A conserved serine, the attachment point for the phosphopantetheine arm of acyl carrier protein, marks one end of the target site. The binder is a nanobody, and residues are numbered sequentially along each chain. Every structure and binding effect described is computed, not measured.

Target sequence: MATFDDVKAVVAEQLSIDADAVKMESKIIEDLGADSLDVVELIMALEEKFEVEIPDSDAEKLIKIEDVVNYIDNLKK

Starting nanobody: QLQLVESGGGLVQAGGSMRLSCAASRNIRRLEVGWHRQAPGKQRELVAKIARGGIDYADSVKGRFTISRDNTKNTVYLQMNSLKVEDTAVYYCAAEIVFFGEYYWGQGTQVTVSS

A model of the two together, with the target as the first chain:
Amino acid sequence: MATFDDVKAVVAEQLSIDADAVKMESKIIEDLGADSLDVVELIMALEEKFEVEIPDSDAEKLIKIEDVVNYIDNLKK
Amino acid sequence: QLQLVESGGGLVQAGGSMRLSCAASRNIRRLEVGWHRQAPGKQRELVAKIARGGIDYADSVKGRFTISRDNTKNTVYLQMNSLKVEDTAVYYCAAEIVFFGEYYWGQGTQVTVSS
């Protein structure tokens, strides 16, 4: 879906990885190799891309790519 | 890895003012950043911290110290006014990634308040 394609592009850019390596089931730290600061910077990049504000309480629950996609889609409702 | 570099410390007379700076090597907009101090023979104590949720001050510095942040320079400041001899300490900048519980510390800058 469009949200996943946008998230995939941001993640691939922020983590300097191949976009094809990013799957809905990918865990941002364990599977995609992000460290804690990478996650924080990814959250900021997502906020900019989607023009949203993500509280720390929500951000800490974003473990997999699908968590991010679902979160952003729920904000559009 | 985050690097924090403190500057602005030195010698000042009681009643004077001083501004400390903490320059960060990465974006600190989502981090809790603060100042801690350690006087000789004492434990390190929180002085002030700034986060997205607000600002906190130790009781001993309220009304005299002001913490602020310049996100365009990735820098946090501590404006210290009405300084007292008991403010003499090494001042450390610290940043916390709250939901990971990880801390990063600077090397410290000496502040000496003389009477």

Each step edits the template, the best binder so far. The first puts threonine in place of Tyr103, a CDR3 residue with no stable target contact. All told, the variant is predicted to bind about as well as the template. Threonine makes no lasting contact either, which probably explains the tie, and tyrosine stays.

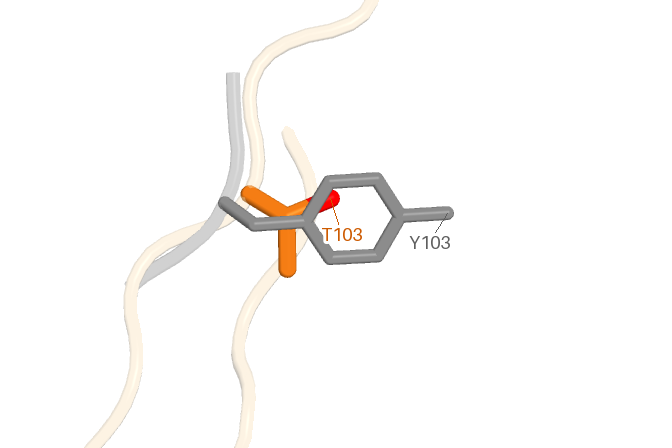
Threonine in place of Tyr103, with no target residue near enough to draw; close-ups show old side chains gray, new ones orange and target residues blue. Each close-up shows one of several predicted models, with close polar atoms joined by dashes; a bond that most other predictions lack is treated as absent in the text.

Next come alanine in place of Arg52, which salt-bridges target Asp56 from CDR2, and tryptophan in place of Ile97, which meets target Ser36 and Leu37 from CDR3. Predicted affinity sinks below the template's. No reliable pose emerges, and the effects of lost charge and added bulk cannot be separated.

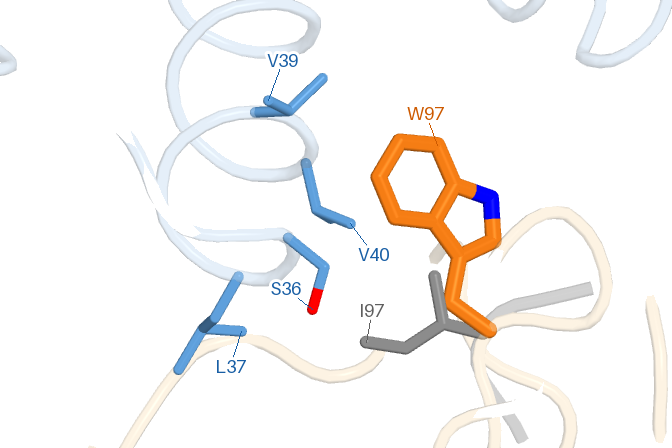
Tryptophan in place of Ile97, with target Ser36, Leu37, Val39 and Val40.

Isoleucine in place of Phe100 removes a CDR3 ring lying against target Ile29, Ser36 and Val39. This binder roughly matches the template in modelled binding and is not kept. Isoleucine reaches only Ser36, but binder Ile97 and Phe99 gain target Val40 and Val39 respectively, perhaps compensating.

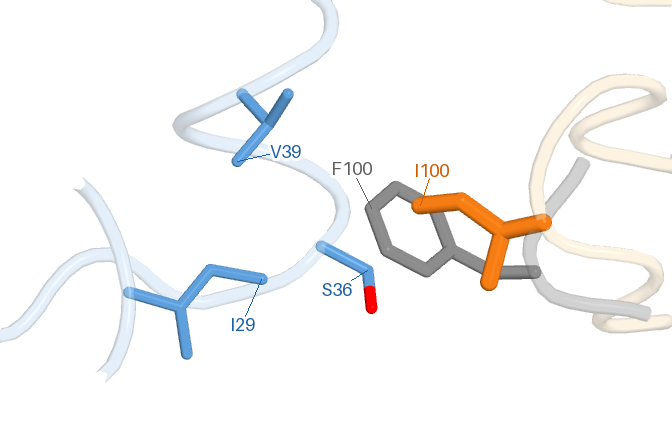
Isoleucine in place of Phe100, with target Ile29, Ser36 and Val39.

Phenylalanine in place of Arg26 changes a CDR1 residue that rests on target Leu37 and salt-bridges Asp38 and Glu41. The prediction is an impairment. The ring only grazes Glu41, apparently offering little in return for the lost contacts.

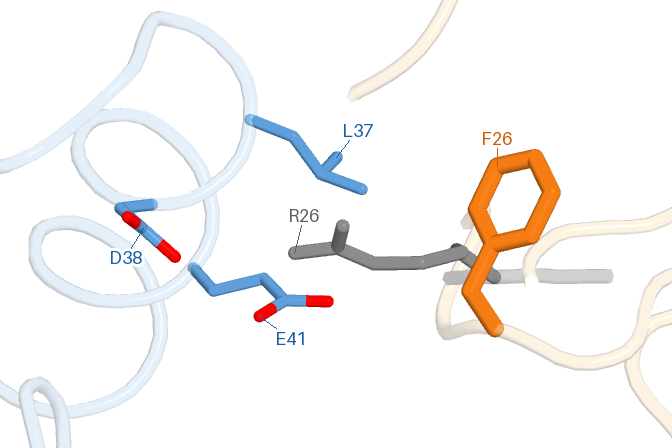
Phenylalanine in place of Arg26, with target Leu37, Asp38 and Glu41.

Here leucine in place of Arg52, the partner of target Asp56, is examined. Computed binding is essentially unaffected, and arginine stays. Leucine finds no steady partner, suggesting that this salt bridge contributes little in the current template.

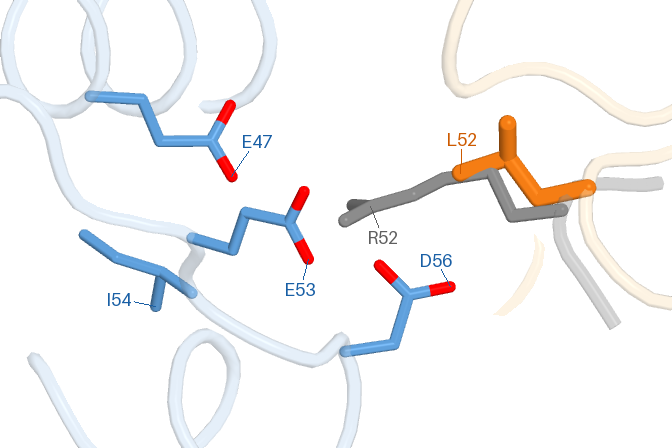
Leucine in place of Arg52, with target Glu47, Glu53, Ile54 and Asp56.

The next step puts asparagine in place of both Arg30 and Phe99. In CDR1, Arg30 lies across target Val40, Ile43 and Met44, salt-bridges Glu47 and Asp56, and hydrogen-bonds to the Ile54 backbone. In CDR3, Phe99 covers target Val40, Asp56, Ala59 and Glu60. Overall, the variant is predicted to bind more weakly. Asn30 keeps only Met44, Asn99 hydrogen-bonds to the Asp56 backbone, and binder Arg52 loses its salt bridge. Small polar side chains probably cover this nonpolar surface poorly.

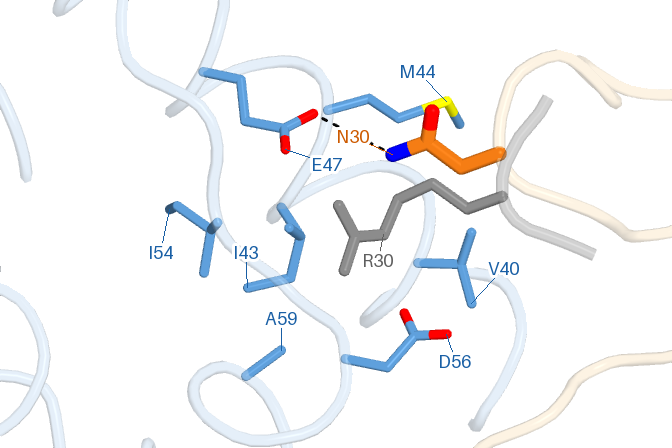
Asparagine in place of Arg30, with target Val40, Ile43, Met44, Glu47 and Asp56.

Tyrosine in place of Arg26 again alters the contact with target Leu37, Asp38 and Glu41. Expected affinity falls below the template's. The pose is uncertain, but as with phenylalanine, a neutral ring may suit these acids poorly.

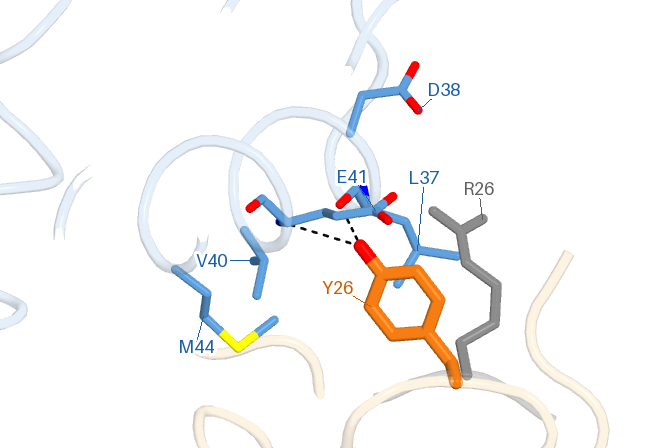
Tyrosine in place of Arg26, with target Leu37, Asp38 and Glu41.

Isoleucine in place of Arg30 shortens the side chain that spans target Val40, Ile43 and Met44 and bonds to Glu47, Ile54 and Asp56. This binder outperforms the template in predicted binding and replaces it. Isoleucine retains only the nonpolar contacts. Binder Ile97 shifts from target Leu37 to Val40, and binder Val98 gains target Asp56, while the bridges from Arg26 to target Asp38 and from Arg52 to Asp56 disappear. A compact hydrophobic group seems to fit this helix face better than a long charged one.

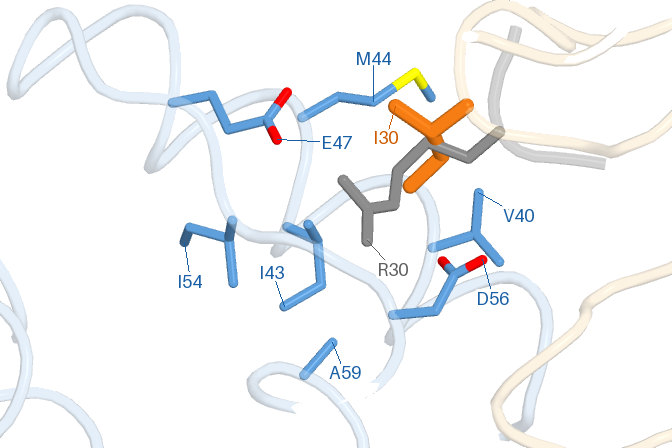
Isoleucine in place of Arg30, with target Val40, Ile43 and Met44.

Leucine in place of Phe100 revisits the contact with target Ile29, Ser36 and Val39. The computed result is an improvement, and the edit is carried forward. Leucine touches only Ser36, while binder Phe99 gains Val39. Isoleucine did much the same without benefit in the earlier template, so the contacts alone do not explain the gain.

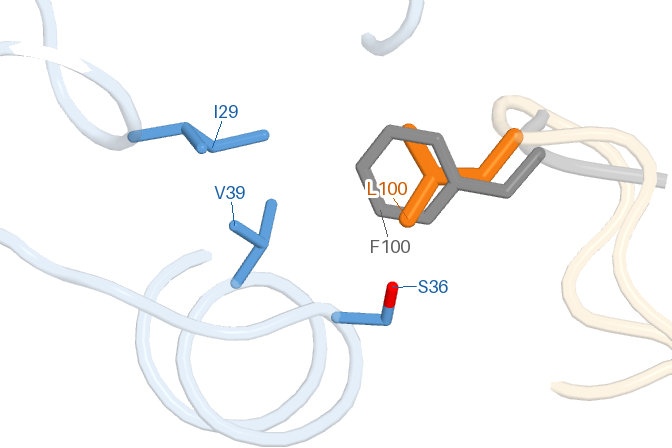
Leucine in place of Phe100, with target Ile29, Ser36 and Val39.

Tyrosine in place of Arg52 and histidine in place of Phe99 are examined together. Arg52 now salt-bridges target Glu47, leans on Glu53 and hydrogen-bonds to the Ile54 backbone, while Phe99 covers target Val39, Val40, Asp56, Ala59 and Glu60. Modelled binding is greatly diminished, with no dependable pose. The lost charge, the more polar ring at position 99, or both could be responsible.

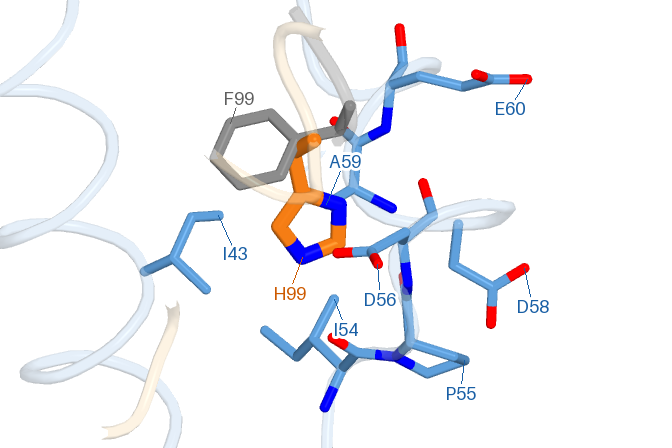
Histidine in place of Phe99, overlaid on the template's pose, with target Ile43, Asp56, Ala59 and Glu60.

Methionine in place of Ile30 changes the side chain on target Val40, Ile43 and Met44. All told, the variant is predicted to bind far more weakly. Those contacts persist and others appear elsewhere, although binder Arg52 loses its hydrogen bond to target Ile54. That loss or methionine's flexibility may matter, but the contacts do not readily explain so large a drop.

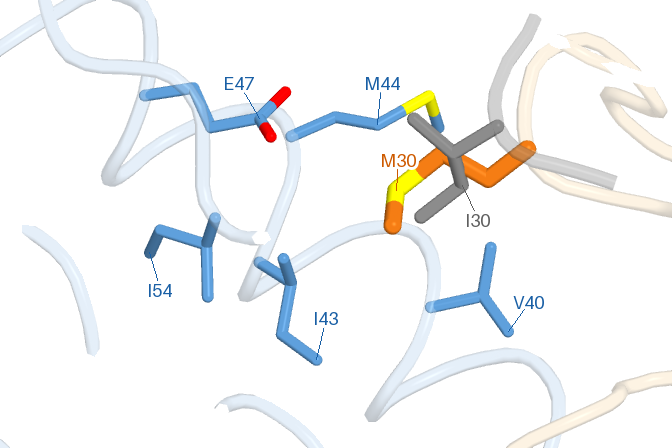
Methionine in place of Ile30, with target Val40, Ile43, Met44 and Ile54.

Isoleucine in place of Arg52 alters the residue engaging target Glu47, Glu53 and Ile54. Computed affinity sinks far below the template's. No convincing pose is found, plausibly because a hydrocarbon side chain supplies neither a salt bridge nor a hydrogen bond.

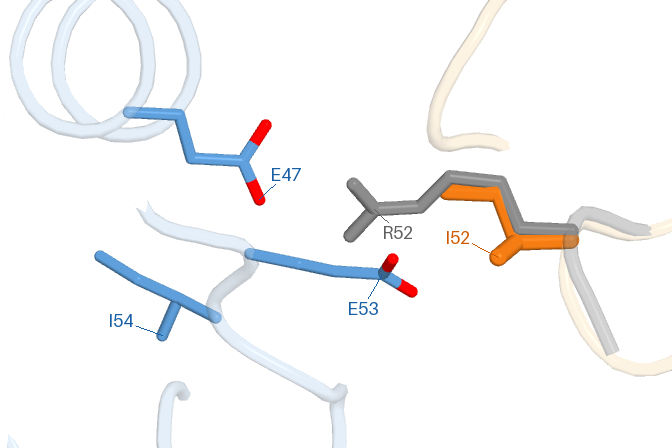
Isoleucine in place of Arg52, overlaid on the template's pose, with target Glu47, Glu53 and Ile54.

Histidine in place of Gly101 adds a side chain at a CDR3 position with no persistent target contact. This binder about equals the template in predicted binding, and glycine stays. Histidine merely brushes target Glu60, probably too lightly to matter.

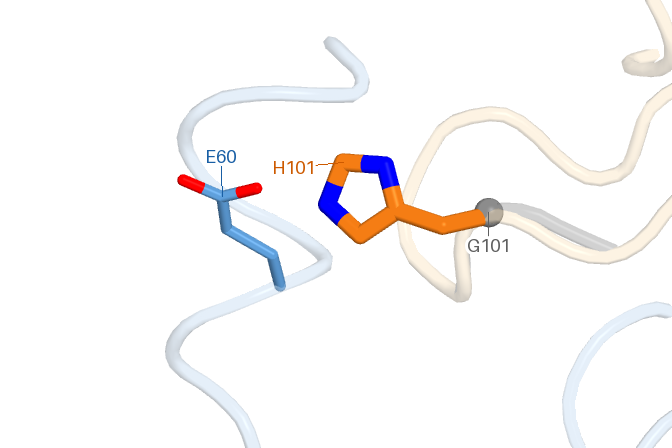
Histidine in place of Gly101, with target Glu60.

Phenylalanine in place of Arg29 changes a CDR1 residue that lies against target Met44 and salt-bridges Glu47. The prediction is a large impairment. The ring scarcely reaches Met44 and cannot pair with Glu47, suggesting that arginine's reach and charge are useful here.

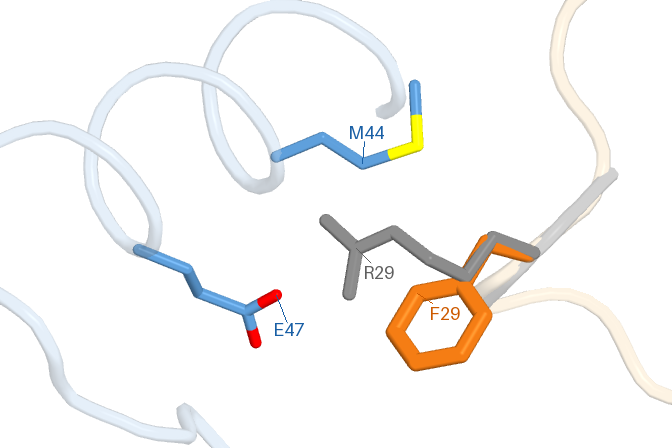
Phenylalanine in place of Arg29, with target Met44 and Glu47.

Asparagine in place of Arg26, which now bridges only target Glu41, is examined with serine in place of Ala51, a CDR2 residue without stable target contact. Predicted binding is enhanced, and both edits enter the template. Asn26 skims target Leu37 and Glu41, Ser51 stays off the interface, and binder Phe99 gains target Ile43. Neither edit can be credited alone, but the Glu41 bridge appears dispensable in this setting.

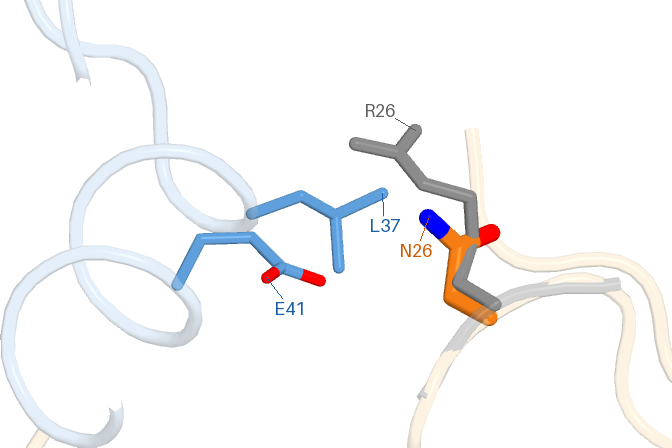
Asparagine in place of Arg26, with target Leu37 and Glu41.

Leucine in place of Arg52 returns, with the arginine now bridging both target Glu47 and Glu53 and bonding to the Ile54 backbone. This time the variant is expected to bind far more weakly, and its pose is unresolved. The same edit was neutral at the start, so Arg52 probably became important when it took over Glu47 and Ile54 from binder Arg30.

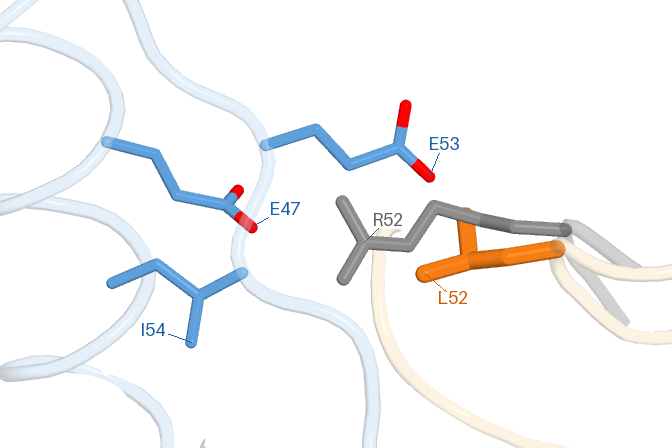
Leucine in place of Arg52, overlaid on the template's pose, with target Glu47, Glu53 and Ile54.

Isoleucine in place of Leu31, a CDR1 contact of target Val40, accompanies valine in place of Phe99, which spans target Val39, Val40, Ile43, Asp56, Ala59 and Glu60. Modelled affinity drops far below the template's, without a reliable pose. Valine is probably too small to fill the ring's space, though the edit at position 31 may contribute.

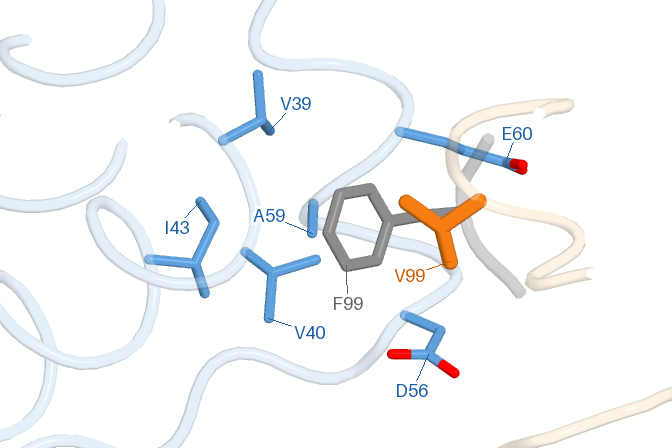
Valine in place of Phe99, with target Val39, Val40, Ile43, Asp56, Ala59 and Glu60.

Isoleucine in place of Arg29 revisits the contact with target Met44 and Glu47. This binder greatly underperforms the template in predicted binding. Its placement is uncertain, but as with phenylalanine, the missing positive charge is a likely cause.

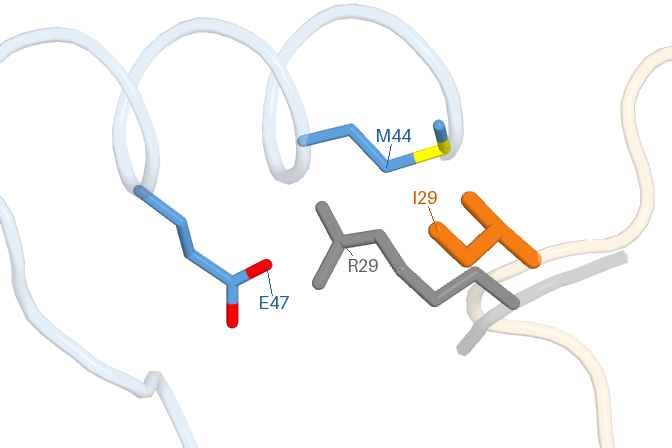
Isoleucine in place of Arg29, with target Met44 and Glu47.

Arginine in place of both Asn26 and Ile30 restores starting residues where the template skims target Leu37 and Glu41 and covers Val40, Ile43 and Met44. The computed result is a large impairment. Both arginines recover their original contacts, but binder Arg29 loses its bridge to target Glu47, and binder Arg52 loses target Glu53. Arg30 may compete with these neighbors for the acidic patch, although its effect is not isolated here.

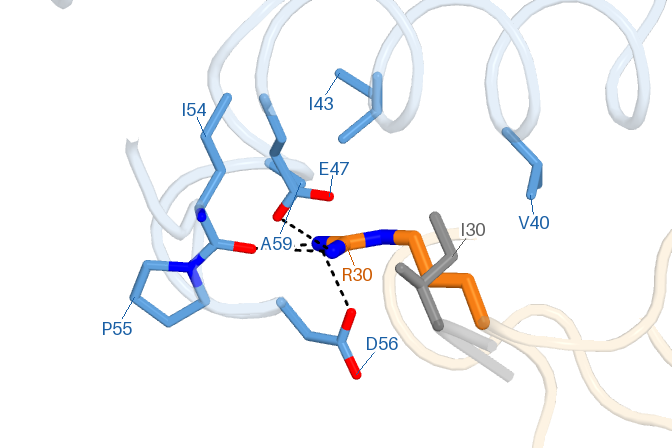
Arginine in place of Ile30, with target Val40, Ile43, Glu47, Ile54 and Asp56.

The best design overall carries asparagine in place of Arg26, isoleucine in place of Arg30, serine in place of Ala51 and leucine in place of Phe100. It is predicted to bind far better than the start, with a confidently modelled interface.

Final nanobody: QLQLVESGGGLVQAGGSMRLSCAASNNIRILEVGWHRQAPGKQRELVAKISRGGIDYADSVKGRFTISRDNTKNTVYLQMNSLKVEDTAVYYCAAEIVFLGEYYWGQGTQVTVSS

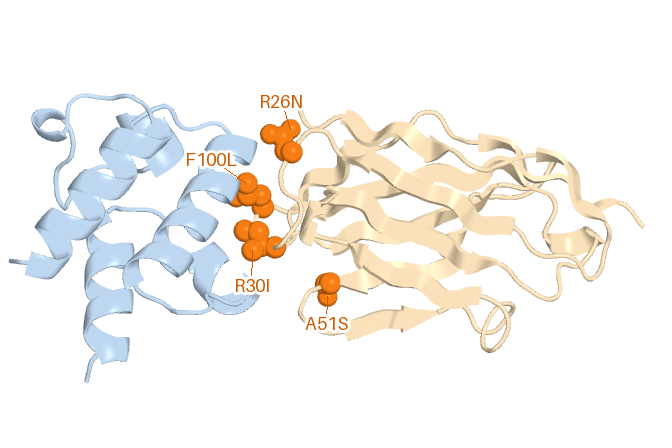
The final complex, with the target pale blue, the binder pale orange and side chains that differ from the start as orange spheres.

The predictions favor a hydrophobic center with positive charge at its acidic edge. Binder position 30 is best served by a compact isoleucine on target Val40, Ile43 and Met44. Phe99 spans the two target helices, and every variant lacking it fares worse, though each also carries another edit. Binder Arg29 and Arg52 both pair with target Glu47, and Arg52 also holds Glu53 and the Ile54 backbone. Around target Ser36, the favored binder packs the aliphatic Ile97 and Leu100 and adds a hydrogen bond from Glu102.

The predictions disfavor methionine or arginine at binder position 30, aromatic rings at 26 in the starting design, and nonpolar replacements for Arg29 or, once Ile30 is present, Arg52. Extra salt bridges do not guarantee stronger predicted binding, and a residue that is expendable in one template can carry the interface in a later one.